# A helical minibinder against a Rhodococcus sigma-70-like protein

The site on this Sigma-70-like protein from Rhodococcus is a long, largely nonpolar helical surface, interrupted by charged side chains and a proline-containing loop. A binder must cover the hydrocarbon while accommodating polar groups that are costly to strip of water. Every structure and binding effect described here is computed, and none is measured.

Target sequence: MGRVAAQAAIAKTAQELKERSAALLDSVDPAAPFSMDVAAQTAELFVVMDEATTKVRREIVMVLAGVYTHEELAVVVGMSPWWVGKVLREAGKP

Starting 93-residue binder: EEEEEEDFSEDEEERARRLIKKIKKFFDLLGFRRTLVELLERILKLLDLIEELAEILEEDEEDDEELFEKAKKVTSRWDSIFKKFLSIFKGVA

The binder meets the site with two helices joined by a loop. Each candidate carries substitutions in the binder and is compared with the parent sequence, the best design up to that point. Because substitutions come in groups, their individual effects can only be inferred.

## The target loop and the binder's aromatic residues

R33->I/A54->H/F68->H/F82->Y is predicted to bind much more weakly. No reliable complex emerges, so the new contacts are unknown. In the parent sequence, R33 hydrogen-bonds to the backbone of target P30 and A32, which an isoleucine side chain cannot do. Histidine may also crowd the place where binder A54 meets target I10 and A11.

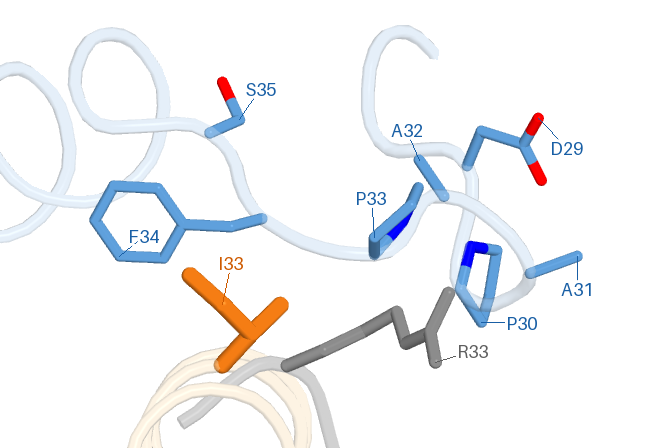
R33->I beside target residues D29 to S35, with the old side chain gray, the new one orange and the target blue. Throughout, dashed lines are the polar contacts of just the one model drawn; the text follows the consensus of the predictions, so the two can differ.

With D28->Y/W78->H, predicted binding is reduced. The binder's W78 lies against target F46, M49 and T53 and hydrogen-bonds to D50, whereas the smaller histidine holds no lasting contact. Binder Y28 reaches target M36, but this apparently does not replace the broad indole surface.

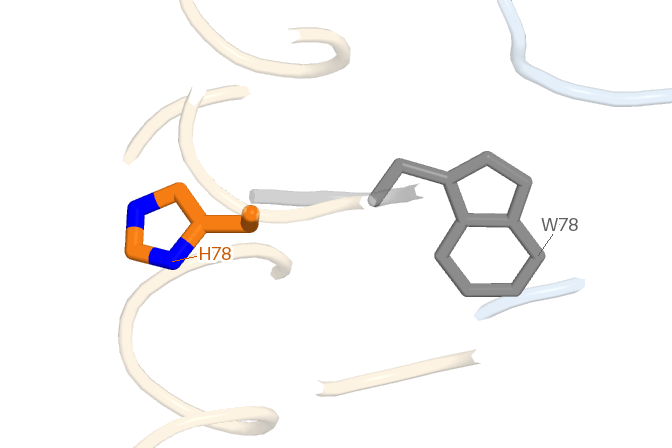
W78->H, with the old binder superimposed on the new pose and no target residue near enough to draw.

F26->L/R33->Q is predicted to strengthen binding. Binder Q33 rests against target V28, P30 and V38 and hydrogen-bonds to the backbone of P33, while neighboring binder R34 gains a backbone hydrogen bond with target P30. Position 26 has no persistent contact in either form, so the likelier cause is glutamine, a neutral donor that seems to fit the loop well. This candidate becomes the parent sequence.

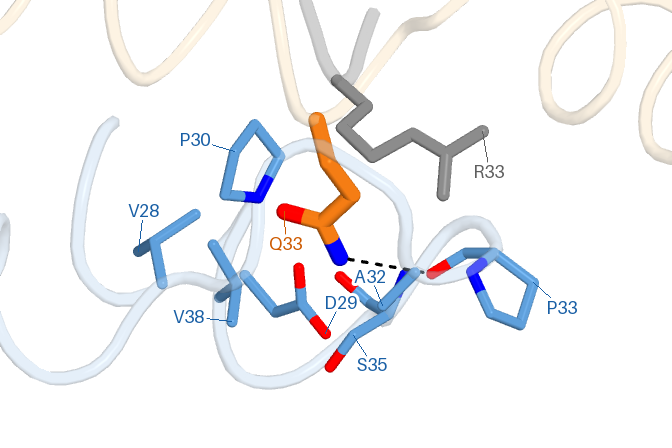
R33->Q among target V28, P30, P33 and V38.

Q33->Y/F85->I/V92->Y is predicted to diminish binding. Tyrosine at binder position 33 touches more of the target loop and adds a hydrogen bond to the backbone of S35. However, binder I85 keeps only target F46, giving up T42 and A43, and binder positions 32 and 92 both lose target F34. These losses may outweigh the local gain.

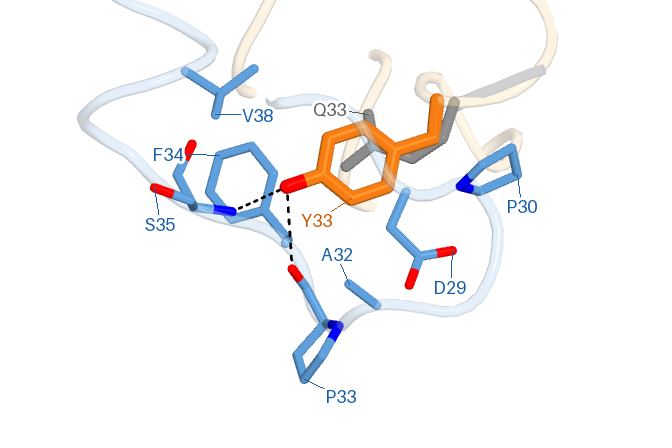
Q33->Y near target P30, P33, F34 and S35.

## Along the first helix and the turn

For L36->P/L40->M/L53->T/V92->S, predicted binding is sharply reduced, and the complex cannot be modelled with confidence. The substituted residues originally cover target T42, L24 and L25, I60, and F34, respectively. Proline probably disrupts the first helix, while threonine and serine offer less hydrocarbon to nonpolar partners.

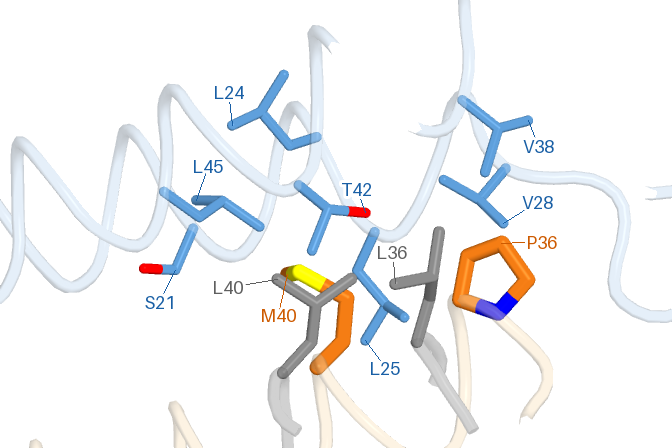
L36->P and L40->M near target L24, L25, V28 and T42.

The candidate L57->H/L67->V is predicted to bind more weakly. Binder L57 sits against target A6, Q7 and V63, and histidine maintains none of these contacts. The shorter valine at binder position 67 retains target L64 but loses I60. Leucine's reach and nonpolar character appear useful on either side of the binder's turn.

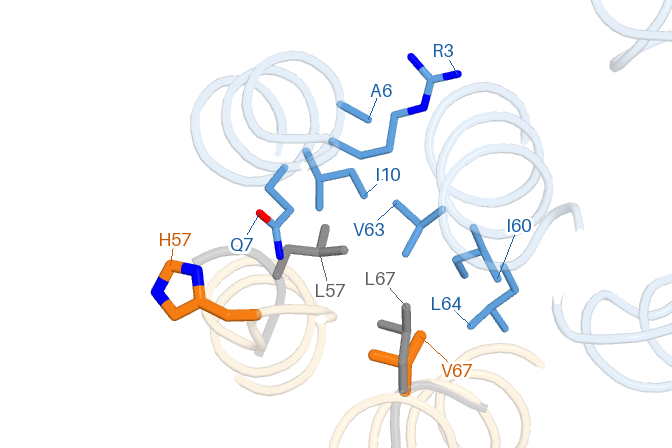
L57->H and L67->V near target A6, Q7, I60, V63 and L64.

D28->Y/L47->A/A54->D is predicted to weaken binding greatly. Alanine at binder position 47 keeps target L17 and K18 but no longer reaches A14 or M49. Binder D54 brings a carboxylate against nonpolar target I10, a probable desolvation cost. Binder Y28 meets target M36 but gives up the aspartate's hydrogen bond to the backbone of target F34.

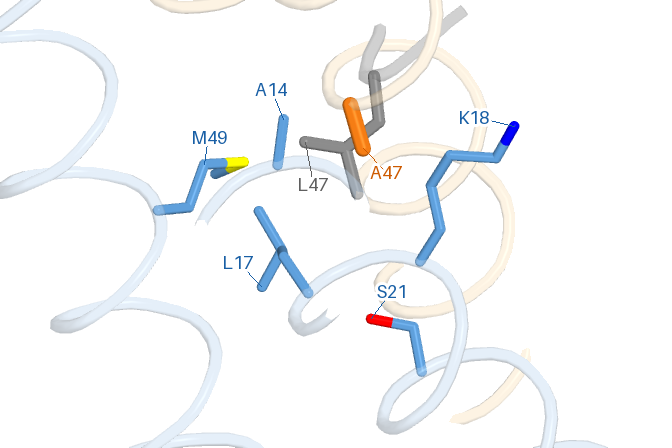
L47->A facing target A14, L17, K18, S21 and M49.

Predicted binding is also heavily reduced by R34->N/A54->R/L57->E/E58->D, which yields no trustworthy model of the complex. Charged side chains replace binder A54, beside target I10 and A11, and binder L57, beside target A6 and V63. Burying charge on this mostly nonpolar patch is a plausible cause.

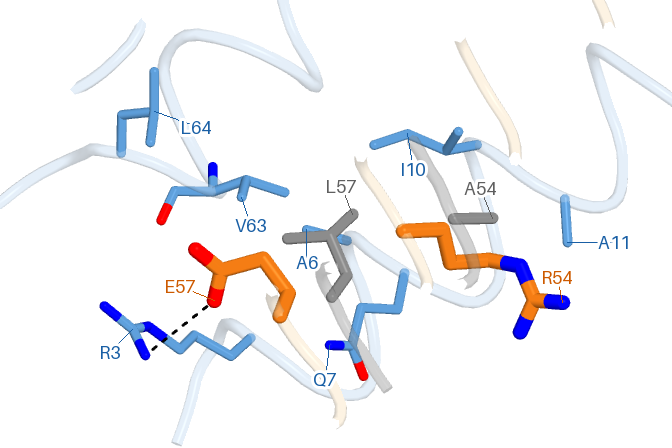
A54->R and L57->E near target A6, Q7, I10, A11 and V63.

## The second helix and the flanks of the site

E58->Q/F85->R leaves predicted binding essentially unchanged, and the parent sequence stays. Arginine only grazes target F46, where binder F85 covers T42, A43 and F46. Binder F82 and F89 move into contact with target F46, however, and binder Q58 settles against target Q7. Neighboring aromatic rings may thus compensate for the missing one.

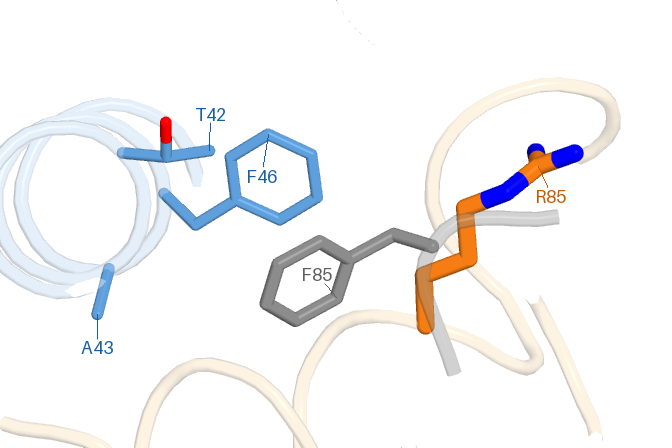
F85->R beside target T42, A43 and F46.

D28->N/E61->R/L67->E is predicted to diminish binding. Binder E67 forms a salt bridge with target R3 but abandons I60 and L64, and an exposed ion pair may be poor payment for nonpolar burial. Binder N28 loses the aspartate's contacts with target P33 and F34, while position 61 remains at the fringe of target R3.

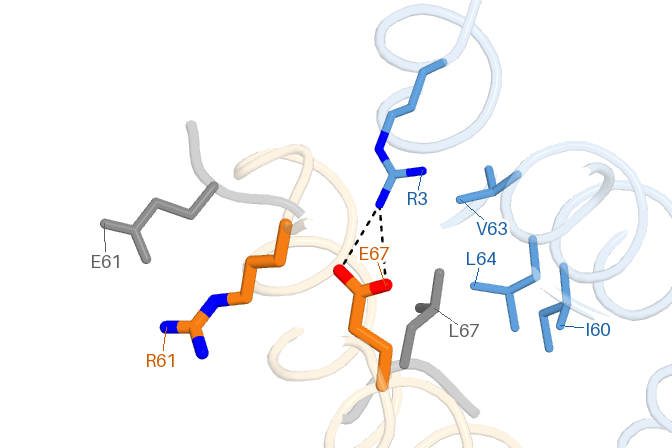
E61->R and L67->E near target R3, I60, V63 and L64.

L40->S/V92->L is predicted to bind far more weakly. Serine at binder position 40 keeps target L25 but loses L24, and leucine at position 92 loses target F34. The hydrogen bonds from binder Q33 and R34 to the target loop also disappear, suggesting that L40 helps seat this whole stretch of helix.

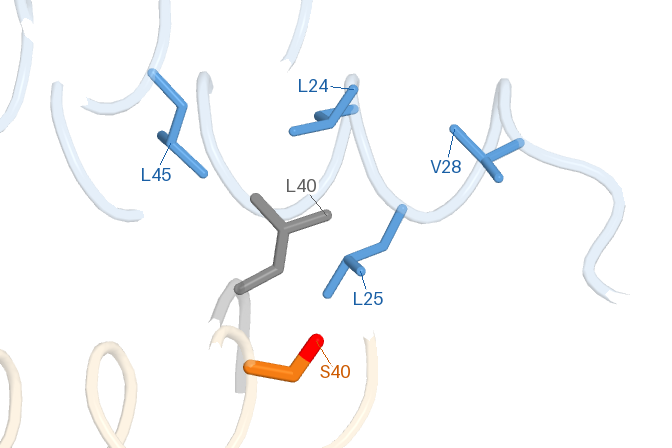
L40->S facing target L24, L25, V28 and L45.

With Q33->N/L46->F/D48->E/L67->N, predicted binding is strongly reduced, and no dependable bound arrangement is found. Asparagine may be too short to reproduce the hydrogen bond from binder Q33 to the backbone of target P33. At binder position 67, it puts a polar amide where leucine covers target I60 and L64.

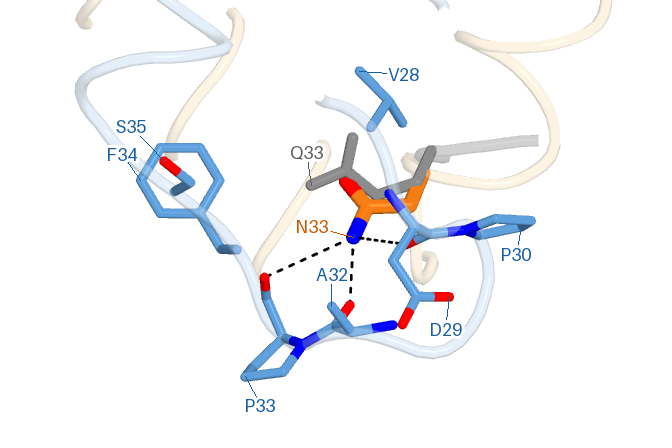
Q33->N near target V28, P30, A32 and P33.

## The central surface and the rim at target Y68

E13->L/L47->V/E62->S/T75->I is predicted to boost binding. Isoleucine at binder position 75 gives up threonine's hydrogen bond to the backbone of target V76, but extends its contact from V77 to R57 and I60, plausibly burying more hydrocarbon. Binder S62 gains a hydrogen bond to target R3. Binder V47 loses target M49 yet keeps A14, L17 and K18, and position 13 stays out of contact. The salt bridge from binder D48 to target K18 is lost, so it appears dispensable. This candidate is the new parent sequence.

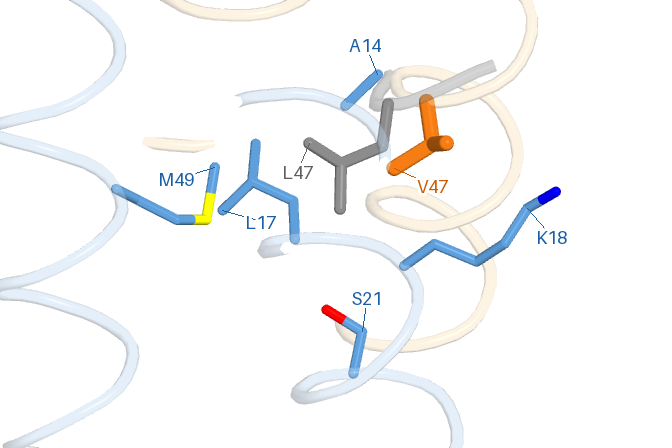
L47->V facing target A14, L17, K18, S21 and M49.

E12->P/L44->Y/F68->L is predicted to weaken binding. Binder L68 retains the phenylalanine's partners, target L64, Y68 and V76. Binder Y44 hydrogen-bonds to the backbone of target A22 but leaves K18, and P12 draws away from target V47. Proline could also disturb the first helix, though the contacts single out no cause.

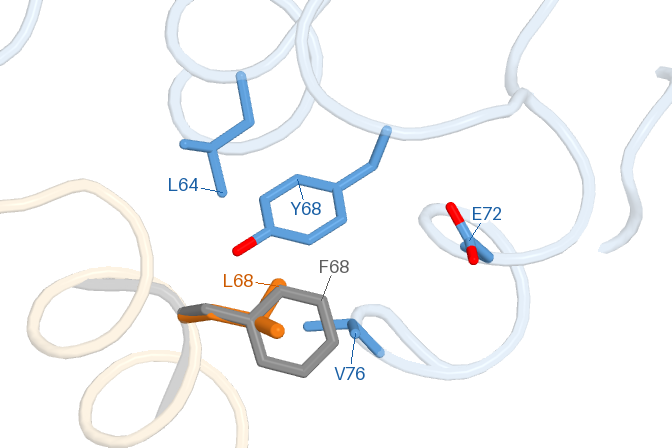
F68->L beside target L64, Y68, E72 and V76.

I43->W/A71->L is predicted to bind much more weakly. Both binder side chains gain contacts: W43 adds target L17, L45, F46 and a hydrogen bond to S21, and L71 adds target L64 to I60. Meanwhile, binder V37, L40 and L44 lose target P30, S21 and K18, respectively. The extra bulk probably displaces the first helix from a close fit.

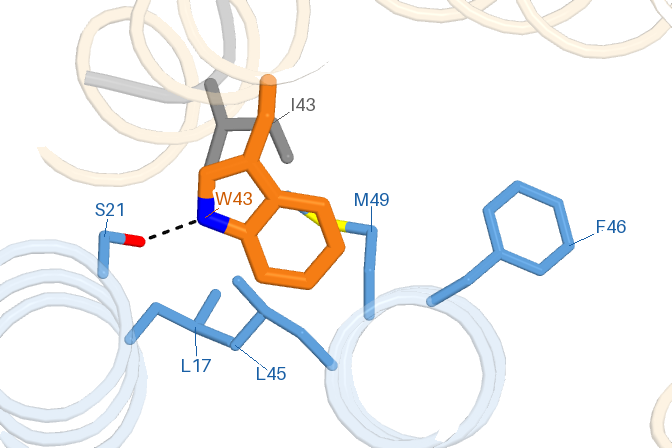
I43->W among target L17, S21, L45, F46 and M49.

L19->H/I43->P is predicted to diminish binding substantially. Binder P43 still touches target M49, and position 19 has no steady partner before or after. Farther away, binder L40, L53 and I75 lose target S21, I10 and R57, respectively. Proline lacks the backbone hydrogen that a helix relies on, so distortion is a likely explanation.

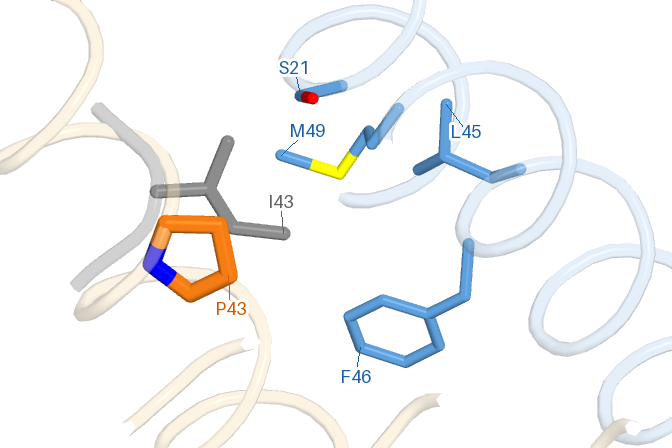
I43->P near target S21, L45, F46 and M49.

For D63->S/E66->D/F68->K, predicted binding is improved. Binder K68 loses target L64 but still lies along Y68 and V76, and binder E65 gains a hydrogen bond to target Y68. Binder S63 only brushes target R3, and D66 makes no stable contact. Lysine may suit this rim by supplying a hydrocarbon stem with a tip that can stay solvated. All three substitutions pass into the parent sequence.

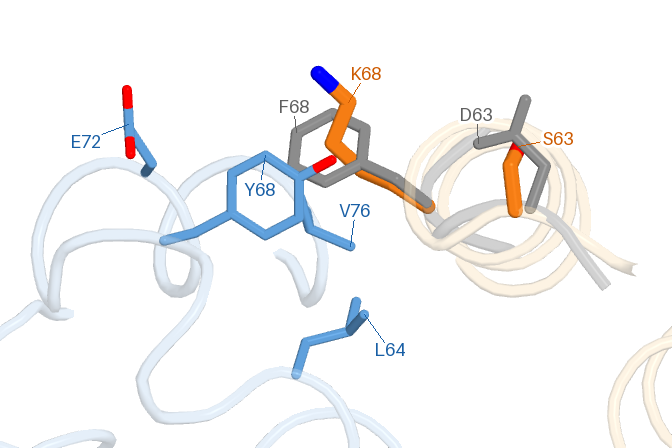
D63->S and F68->K, with target L64, Y68, E72 and V76.

E41->K/L46->F is predicted to weaken binding. Binder K41 comes closer to target L25, while F46 loses the leucine's marginal contact with target M49. Elsewhere, binder L53, I75 and F82 lose target I10, I60 and T53, respectively. The local changes alone do little to explain the result.

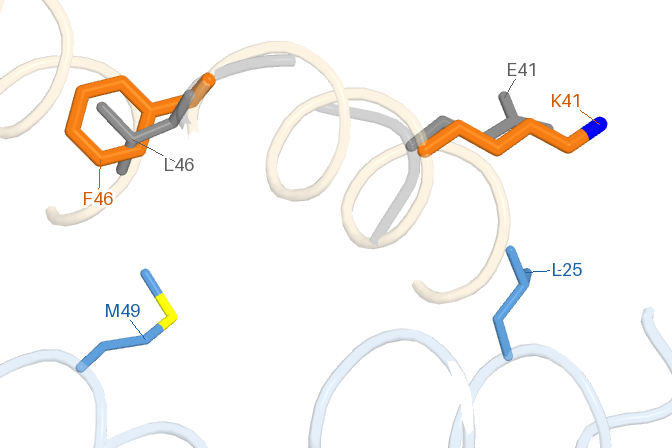
E41->K and L46->F near target L25 and M49.

## The complete interface

The best design combines E13->L/F26->L/R33->Q/L47->V/E62->S/D63->S/E66->D/F68->K/T75->I. It is predicted to bind far more tightly than the starting binder, and its interface is modelled with confidence.

Final sequence: EEEEEEDFSEDELERARRLIKKIKKLFDLLGFQRTLVELLERILKLVDLIEELAEILEEDESSDEDLKEKAKKVISRWDSIFKKFLSIFKGVA

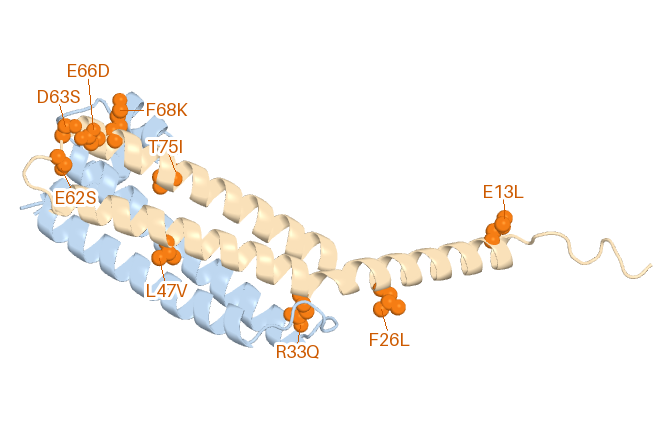
The final complex, with the target pale blue, the binder pale orange and side chains that differ from the start as orange spheres.

The predictions favor a continuous nonpolar face of moderate bulk on the binder's first helix: leucine at 36, 40, 44, 53 and 57, isoleucine at 43, valine at 47 and alanine at 54. On the second helix, they favor L67, a small A71 and I75 around target I60 and L64. Binder W78, F82, F85 and F89 then cover the surface around target F46 and M49, although F85 appears replaceable in at least one context.

Polar groups are favored at the margins. Binder Q33 hydrogen-bonds to the target loop, S62 and D64 engage target R3, and E65 and K68 meet target Y68. Binder E51 and D79 pair with target K18 and R57.

The predictions argue against helical prolines, added bulk at binder positions 43, 54 and 71, smaller residues at 40 and 78, and polar replacements at 54, 57 and 67, though each was seen only alongside other substitutions. They favor keeping the whole interface seated over gaining contacts at any one side chain.